Substitutions in a minibinder against an EthD domain-containing protein

The target is an EthD domain-containing protein from Pleosporomycetidae.

Target sequence: MPQDTLRVIGFLKKHPDITHEEFYEHWEKKHAPLVVPWILKHGFISYMQIHTTPTSLLSLPGAVDADGCGQMEVKDWDMFMAAMQDPYYTEVIVPDEEKFIDRKTTEVLGLKTVGVQKNFIVNGKAVDAAE

Starting binder: SEEERESLERIREFREYVLDLVDEAREKADDEKAVEKALKKMKKAYKKRKKEAEEKGYPKEEIQMYQFNFLRQGAGIKVVIRRIRKR

The two are predicted to dock like this:
Amino acid sequence: MPQDTLRVIGFLKKHPDITHEEFYEHWEKKHAPLVVPWILKHGFISYMQIHTTPTSLLSLPGAVDADGCGQMEVKDWDMFMAAMQDPYYTEVIVPDEEKFIDRKTTEVLGLKTVGVQKNFIVNGKAVDAAE
Amino acid sequence: SEEERESLERIREFREYVLDLVDEAREKADDEKAVEKALKKMKKAYKKRKKEAEEKGYPKEEIQMYQFNFLRQGAGIKVVIRRIRKR
Repeated sequence: MPQDTLRVIGFLKKHPDITHEEFYEHWEKKHAPLVVPWILKHGFISYMQIHTTPTSLLSLPGAVDADGCGQMEVKDWDMFMAAMQDPYYTEVIVPDEEKFIDRKTTEVLGLKTVGVQKNFIVNGKAVDAAE
Repeated sequence: SEEERESLERIREFREYVLDLVDEAREKADDEKAVEKALKKMKKAYKKRKKEAEEKGYPKEEIQMYQFNFLRQGAGIKVVIRRIRKR
């Protein structure tokens, strides 16, 4: 039976010394290839990047003042902590974050939203139906 | 609950202390000894918080949050040390 999962949500601010274009290019083309093998190694269920271009006409009033949002879905917190304890995180992932993320400002926005993920539609089909 | 509120406050206090140490390290980024000292203070604080939590029976999740903050912010300081050592 499907189990509820955890979604770890982090809002990011770009490094002050680069452009938004450089931030999104690095995040997608340089950073993600470093993260994906670690995601797969530890069995994370999903990893996604939300690029929130500051000049987008789709931005709604009152939106969080962030340059992007990264999200990871894990089975449970123990799985997430095992990944964080992997030297790959501290030796590869974090040094790359320092190249394009304002880590101080990002910590103020917080990697502090962790929640139980409730799924109602998966792959276009309802998951709440008993069959 | 009162226990959950107290746990969250202890975690918040630790997180703020750790972030202050990262700020110190970044401000003194050309001084390898100062940056290493900031990392040593962070490790000492983590070990102290973990030991106290174990002795007092605080929640496992609280210890995990101490470790998470130490791993994440300690890595940031280690990047500064590597930059100094690379010339």

The structures and binding effects described here may be plausible, but all are computed rather than measured.

Q: The starting design is the current lead. The first mutant is R83K, on the binder's third helix, where Arg83 only brushes the target's Glu98. How does its predicted binding compare?

A: It is about the same, so the lead stands. Lys83 makes no lasting contact with the target, but the arginine probably had little to lose.

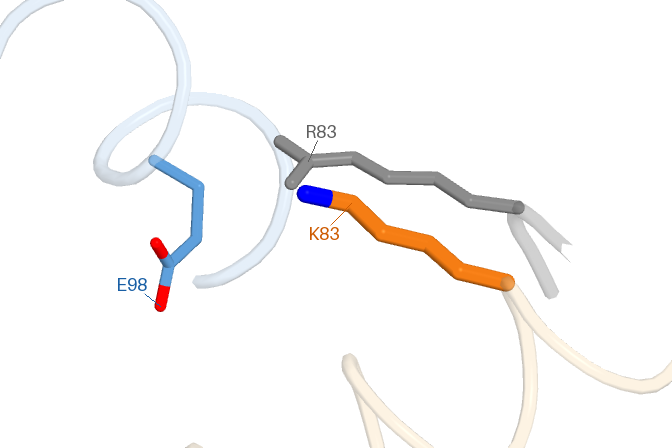
R83K near target Glu98, with the old side chain in gray, the new one in orange and target residues in blue. Here and below, any dashes link polar atoms that lie close in one sampled model; a bond that most other predictions lack is treated as absent in the text.

Q: The binder's Gly76, also on helix 3, lies just within reach of the target's Val94, Glu98 and Arg103. True or false: with G76H, predicted binding falls below that of the current lead.

A: False; it is predicted to bind better, and G76H is carried forward. His76 rests against Val94 and Arg103 and hydrogen-bonds to Glu98. The binder also gains salt bridges from Asp23 to target Arg103 and from Arg83 to Glu98, although its Arg72 loses a backbone hydrogen bond to Arg103. A ring with polar nitrogens probably suits this partly greasy, partly charged spot, which glycine left empty.

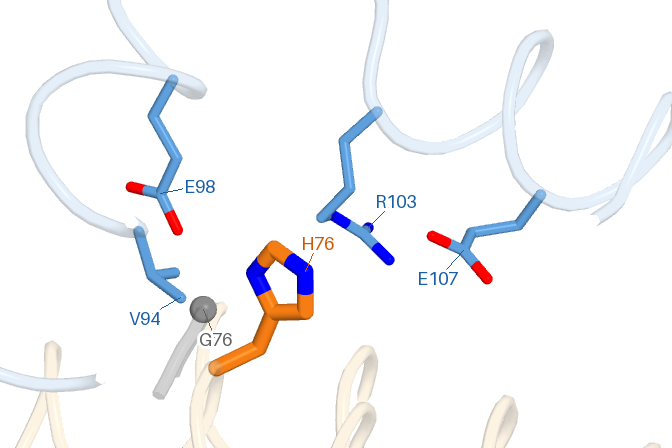
G76H with target Val94, Glu98, Arg103 and Glu107.

Q: On the binder's first helix, Val22 grazes the target's Arg103. Should we expect V22E to bind worse than the current lead?

A: No, about the same, and the lead is unchanged. Glu22 forms a salt bridge with Arg103 but also sits near the target's negative Glu98. The attraction and repulsion may cancel.

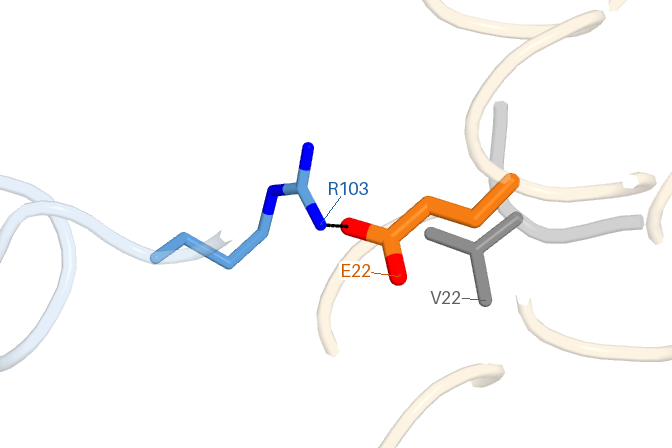
V22E with target Arg103.

Q: The binder's Leu71, on helix 3, lies against the target's Met81, Met84 and Gln85. If L71I were the only difference from the current lead, would predicted binding remain the same?

A: No, it would drop sharply, so leucine stays. The mutant cannot be placed reliably on the target, leaving no new contacts to read. Isoleucine branches closer to the backbone than leucine, which may spoil a close fit or make the helix less favorable.

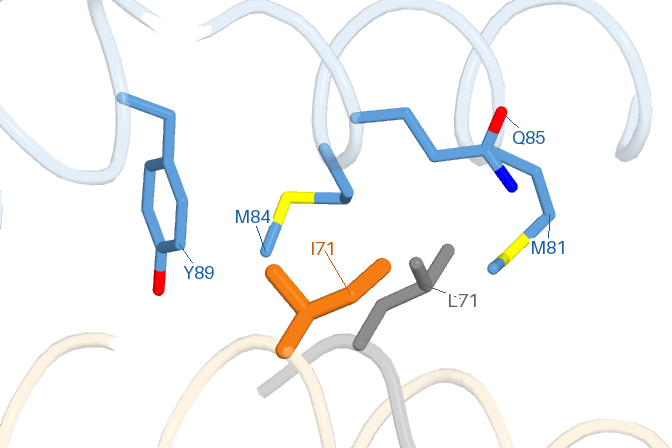
L71I with target Met81, Met84, Gln85 and Tyr89.

Q: Return to the binder's Val22 and its faint contact with target Arg103. Does the V22Y mutant bind less well than the current lead in the prediction?

A: Yes, less well, and it is set aside. Tyr22 leans on Arg103, and the binder's Gln73 gains a hydrogen bond to that arginine, but Asp23 loses its salt bridge to it. Since glutamate was tolerated here, the bulky ring may be what disturbs the charge pairing.

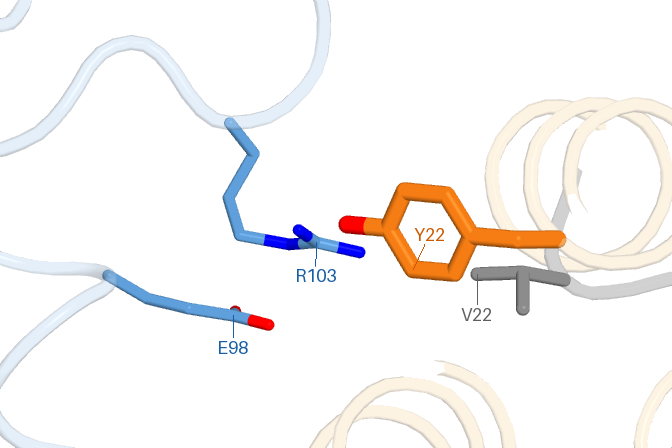
V22Y with target Glu98 and Arg103.

Q: The binder's Arg72, on helix 3, hydrogen-bonds to the target's Tyr89 and forms salt bridges with Glu97 and Glu107, also lying against the latter. Would R72Y be expected to bind less well than the current lead?

A: Yes, less well, so arginine remains. Tyr72 contacts Met84 and Lys112 and hydrogen-bonds to Glu107, but both salt bridges and the Tyr89 bond are gone. The binder's Asp23 also loses its bridge to Arg103. A neutral ring seems a poor replacement for a positive charge between two acids.

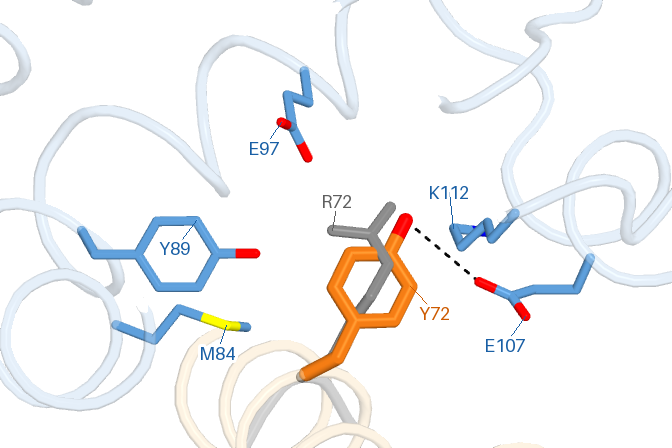
R72Y with target Met84, Tyr89, Glu97, Glu107 and Lys112.

Q: R72G removes that same binder side chain, which reaches target Tyr89, Glu97 and Glu107. How does this mutant's predicted binding compare with the current lead's?

A: It is much weaker, and the mutant is dropped. Gly72 only skims Met84. The binder's Phe68 loses contact with Met81 and Met84, and its Arg15 loses a hydrogen bond to the Glu107 backbone. Removing the arginine appears to loosen the surrounding interface too.

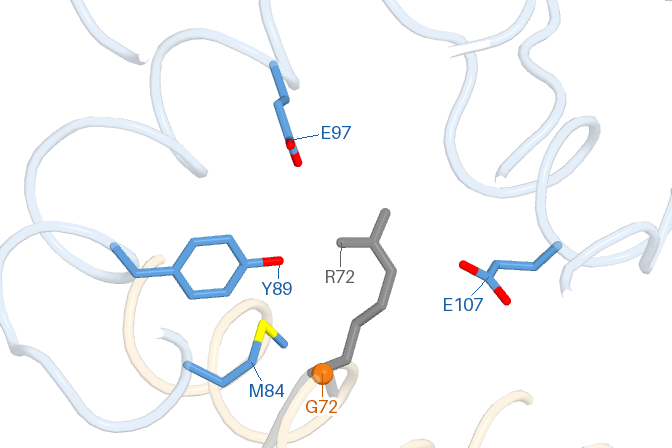
R72G with target Met84, Tyr89, Glu97 and Glu107.

Q: R72I puts a branched hydrocarbon in place of the binder arginine that links target Tyr89, Glu97 and Glu107. True or false: predicted binding no longer matches the current lead's.

A: True, it is far weaker, and the lead stands. Ile72 touches Met84 but replaces none of the polar bonds, and the binder's Phe68 again loses both methionines. Together, these substitutions suggest that position 72 needs reach and positive charge. Tyrosine may suffer least because it still bonds to Glu107.

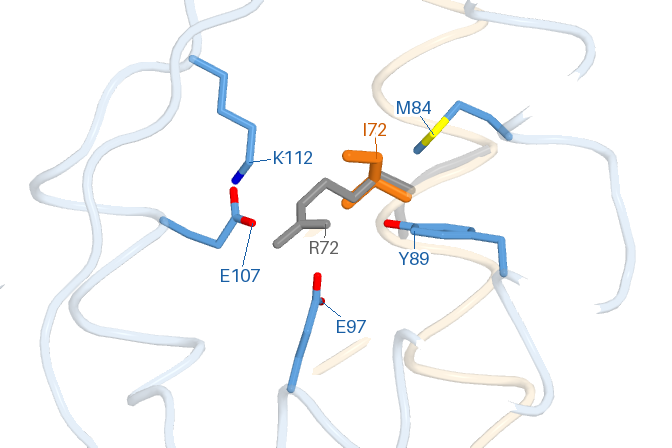
R72I with target Met84, Tyr89, Glu97, Glu107 and Lys112.

Q: The binder's Arg15, on helix 1, donates a hydrogen bond to the backbone of target Glu107. Should R15K bind worse than the current lead, going by the prediction?

A: No, it should bind better, and R15K joins G76H in the lead. Lys15 keeps the positive charge and makes the same hydrogen bond. The contacts do not explain the gain.

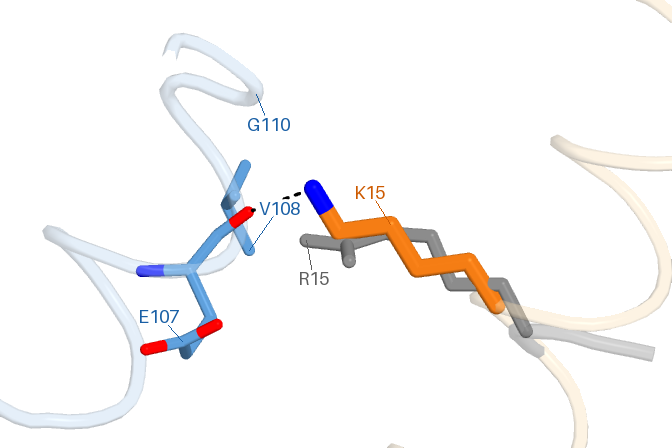
R15K with target Glu107, Val108 and Gly110.

Q: Near the end of helix 3, the binder's Arg82 rests against the target's Glu91. If R82Y were the only difference from the current lead, would predicted binding remain the same?

A: Yes, about the same, so it is not adopted. Tyr82 also rests against Glu91, while other contacts are traded: binder Leu71 gains Met81, for example, and binder Leu19 loses Glu107. Positive charge seems dispensable at position 82.

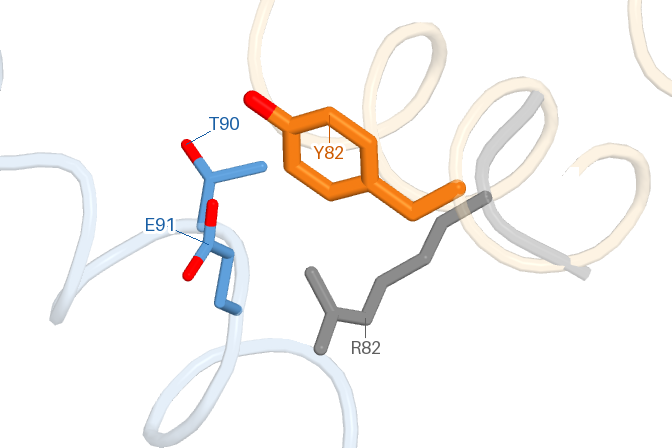
R82Y with target Thr90 and Glu91.

Q: Consider L71I in the G76H+R15K background, where the binder's Leu71 contacts target Met84 and Gln85. Is this mutant predicted to bind less well than the current lead?

A: Yes, far less well, and leucine is retained. Once more, no trustworthy arrangement of the complex emerges. The same result in both backgrounds suggests that side-chain shape matters here, since the two residues are isomers.

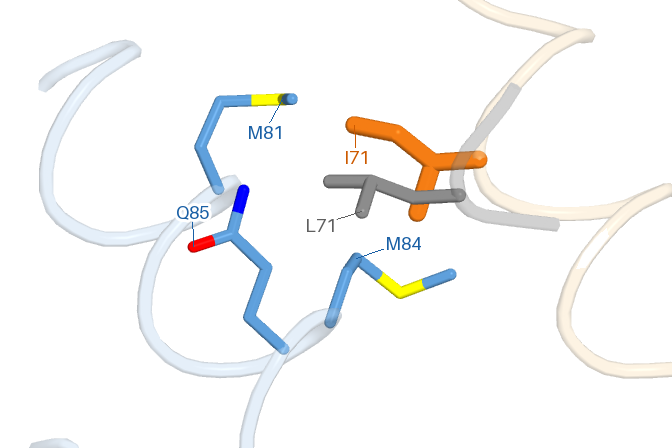
L71I with target Met81, Met84 and Gln85.

Q: The binder's Gln73, on helix 3, hydrogen-bonds to the target's Glu107. Would Q73I be expected to bind less well than the current lead?

A: Yes, less well, so the lead holds. Ile73 hardly reaches Glu107 and has no side-chain donor to offer it. New contacts from binder Met65 to Trp77 and from Arg72 to Met84 apparently cannot make up for the lost bond.

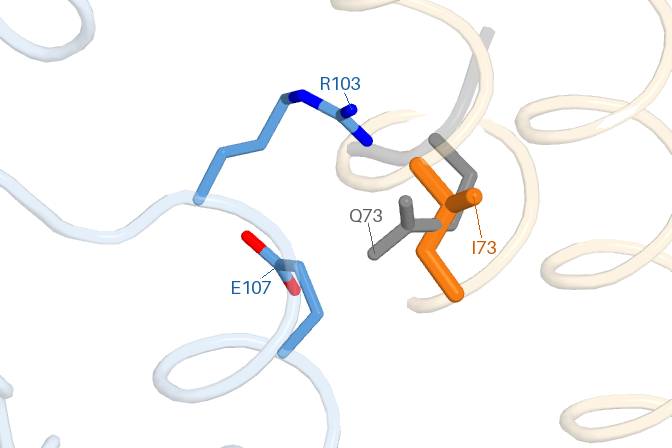
Q73I with target Arg103 and Glu107.

Q: Q73Y replaces the same binder amide, bonded to target Glu107, with a phenol ring. How does predicted binding compare with the current lead's?

A: It is weaker, and glutamine stays. Tyr73 lies against Glu107 without hydrogen-bonding to it, and the binder's Arg72 no longer fits closely against that glutamate. A donor probably helps only if it is positioned to make the bond.

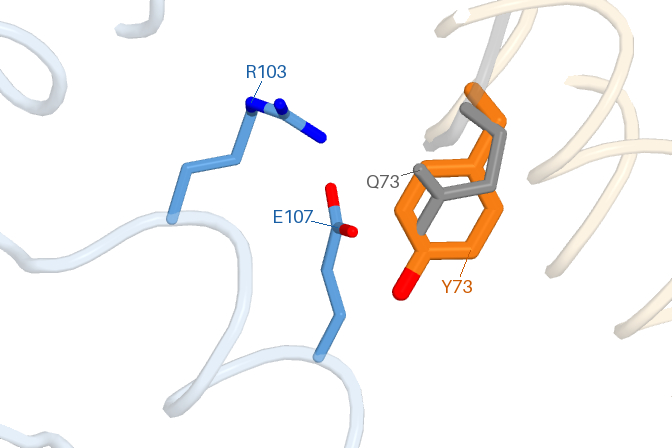
Q73Y with target Arg103 and Glu107.

Q: The binder's Gln67, on helix 3, hydrogen-bonds to the target's Trp77 and touches Met81. True or false: with Q67M, predicted binding falls short of the current lead's.

A: True, it is weaker, and the substitution is not kept. Met67 contacts Gln85 instead. The binder's Gln64 takes over both former contacts, but its Phe68 loses Trp77 and its Ala75 loses Tyr89. Even beside a hydrophobic patch, the amide may help hold the helix in position.

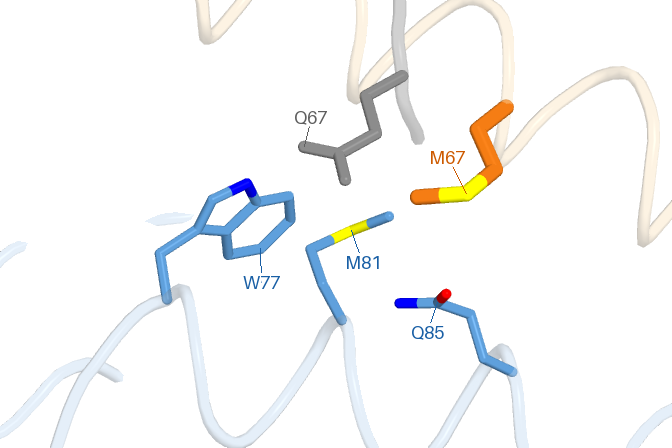
Q67M with target Trp77, Met81 and Gln85.

Q: Back at the binder's Arg82, which lies against target Glu91, should we expect R82L to bind worse than the current lead?

A: No, it should bind better, and the lead becomes G76H+R15K+R82L. Leu82 keeps the Glu91 contact. The binder's Met65 gains Trp77 and its Leu71 gains Met81, while Val22 and Asp23 lose close contacts with Arg103 and Lys104, respectively. Compact, helix-friendly leucine may seat helix 3 better than arginine or tyrosine, though all three touch Glu91 and the contacts do not settle the matter.

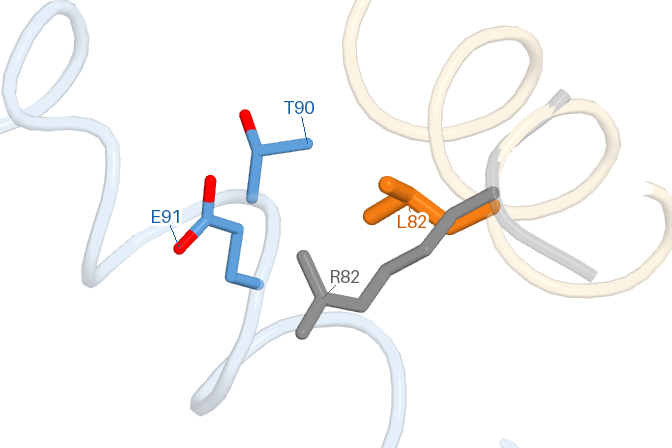
R82L with target Thr90 and Glu91.

Q: The binder's Gln73 still hydrogen-bonds to target Glu107. If Q73W were the only difference from the current lead, would predicted binding remain the same?

A: No, it would decrease, and the lead is unchanged. Trp73 presses against Glu107 with no hydrogen bond. The binder also loses salt bridges from Arg72 to Glu107 and from Asp23 to Lys104. As with isoleucine and tyrosine, the missing bond is a likely cause, perhaps compounded here by crowding.

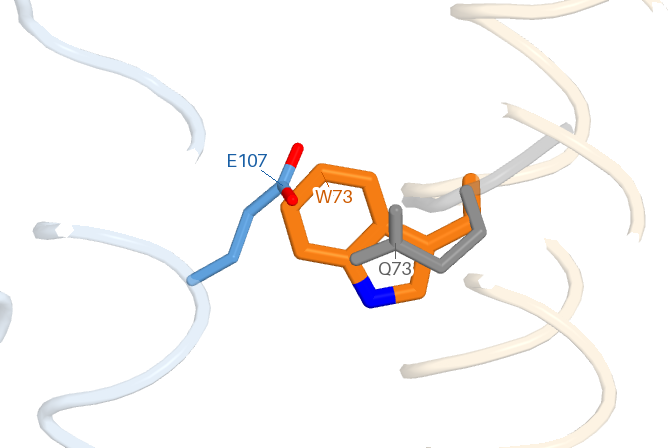
Q73W with target Glu107.

The best design overall is G76H+R15K+R82L, which has a confidently modelled interface and is predicted to bind far better than the starting design.

Final binder: SEEERESLERIREFKEYVLDLVDEAREKADDEKAVEKALKKMKKAYKKRKKEAEEKGYPKEEIQMYQFNFLRQGAHIKVVILRIRKR

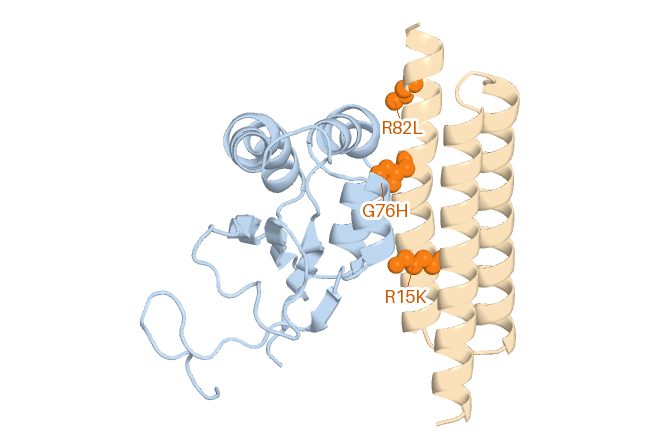
The final complex, with the target in pale blue, the binder in pale orange and the side chains changed from the start as orange spheres.

For this target, the predictions favor a helix that joins hydrophobic contact to well-placed polar groups. The binder's Phe68 and Leu71 cover the patch around target Met81 and Met84, with Gln67 bonding to Trp77 beside them. Position 72 favors arginine, reaching target Tyr89, Glu97 and Glu107, and position 73 favors glutamine, bonded to Glu107. Histidine at 76 fills the space by target Val94, Glu98 and Arg103, while binder Asp23, Arg26 and Arg83 add salt bridges nearby. Lysine at 15 and leucine at 82 are also preferred, for less clear reasons.

The predictions argue most strongly against isoleucine at binder position 71 and glycine or isoleucine at 72. They also disfavor tyrosine at 22 or 72, methionine at 67, and hydrophobic or aromatic replacements at 73. On this surface, added bulk tends not to repay the loss of a hydrogen bond or salt bridge.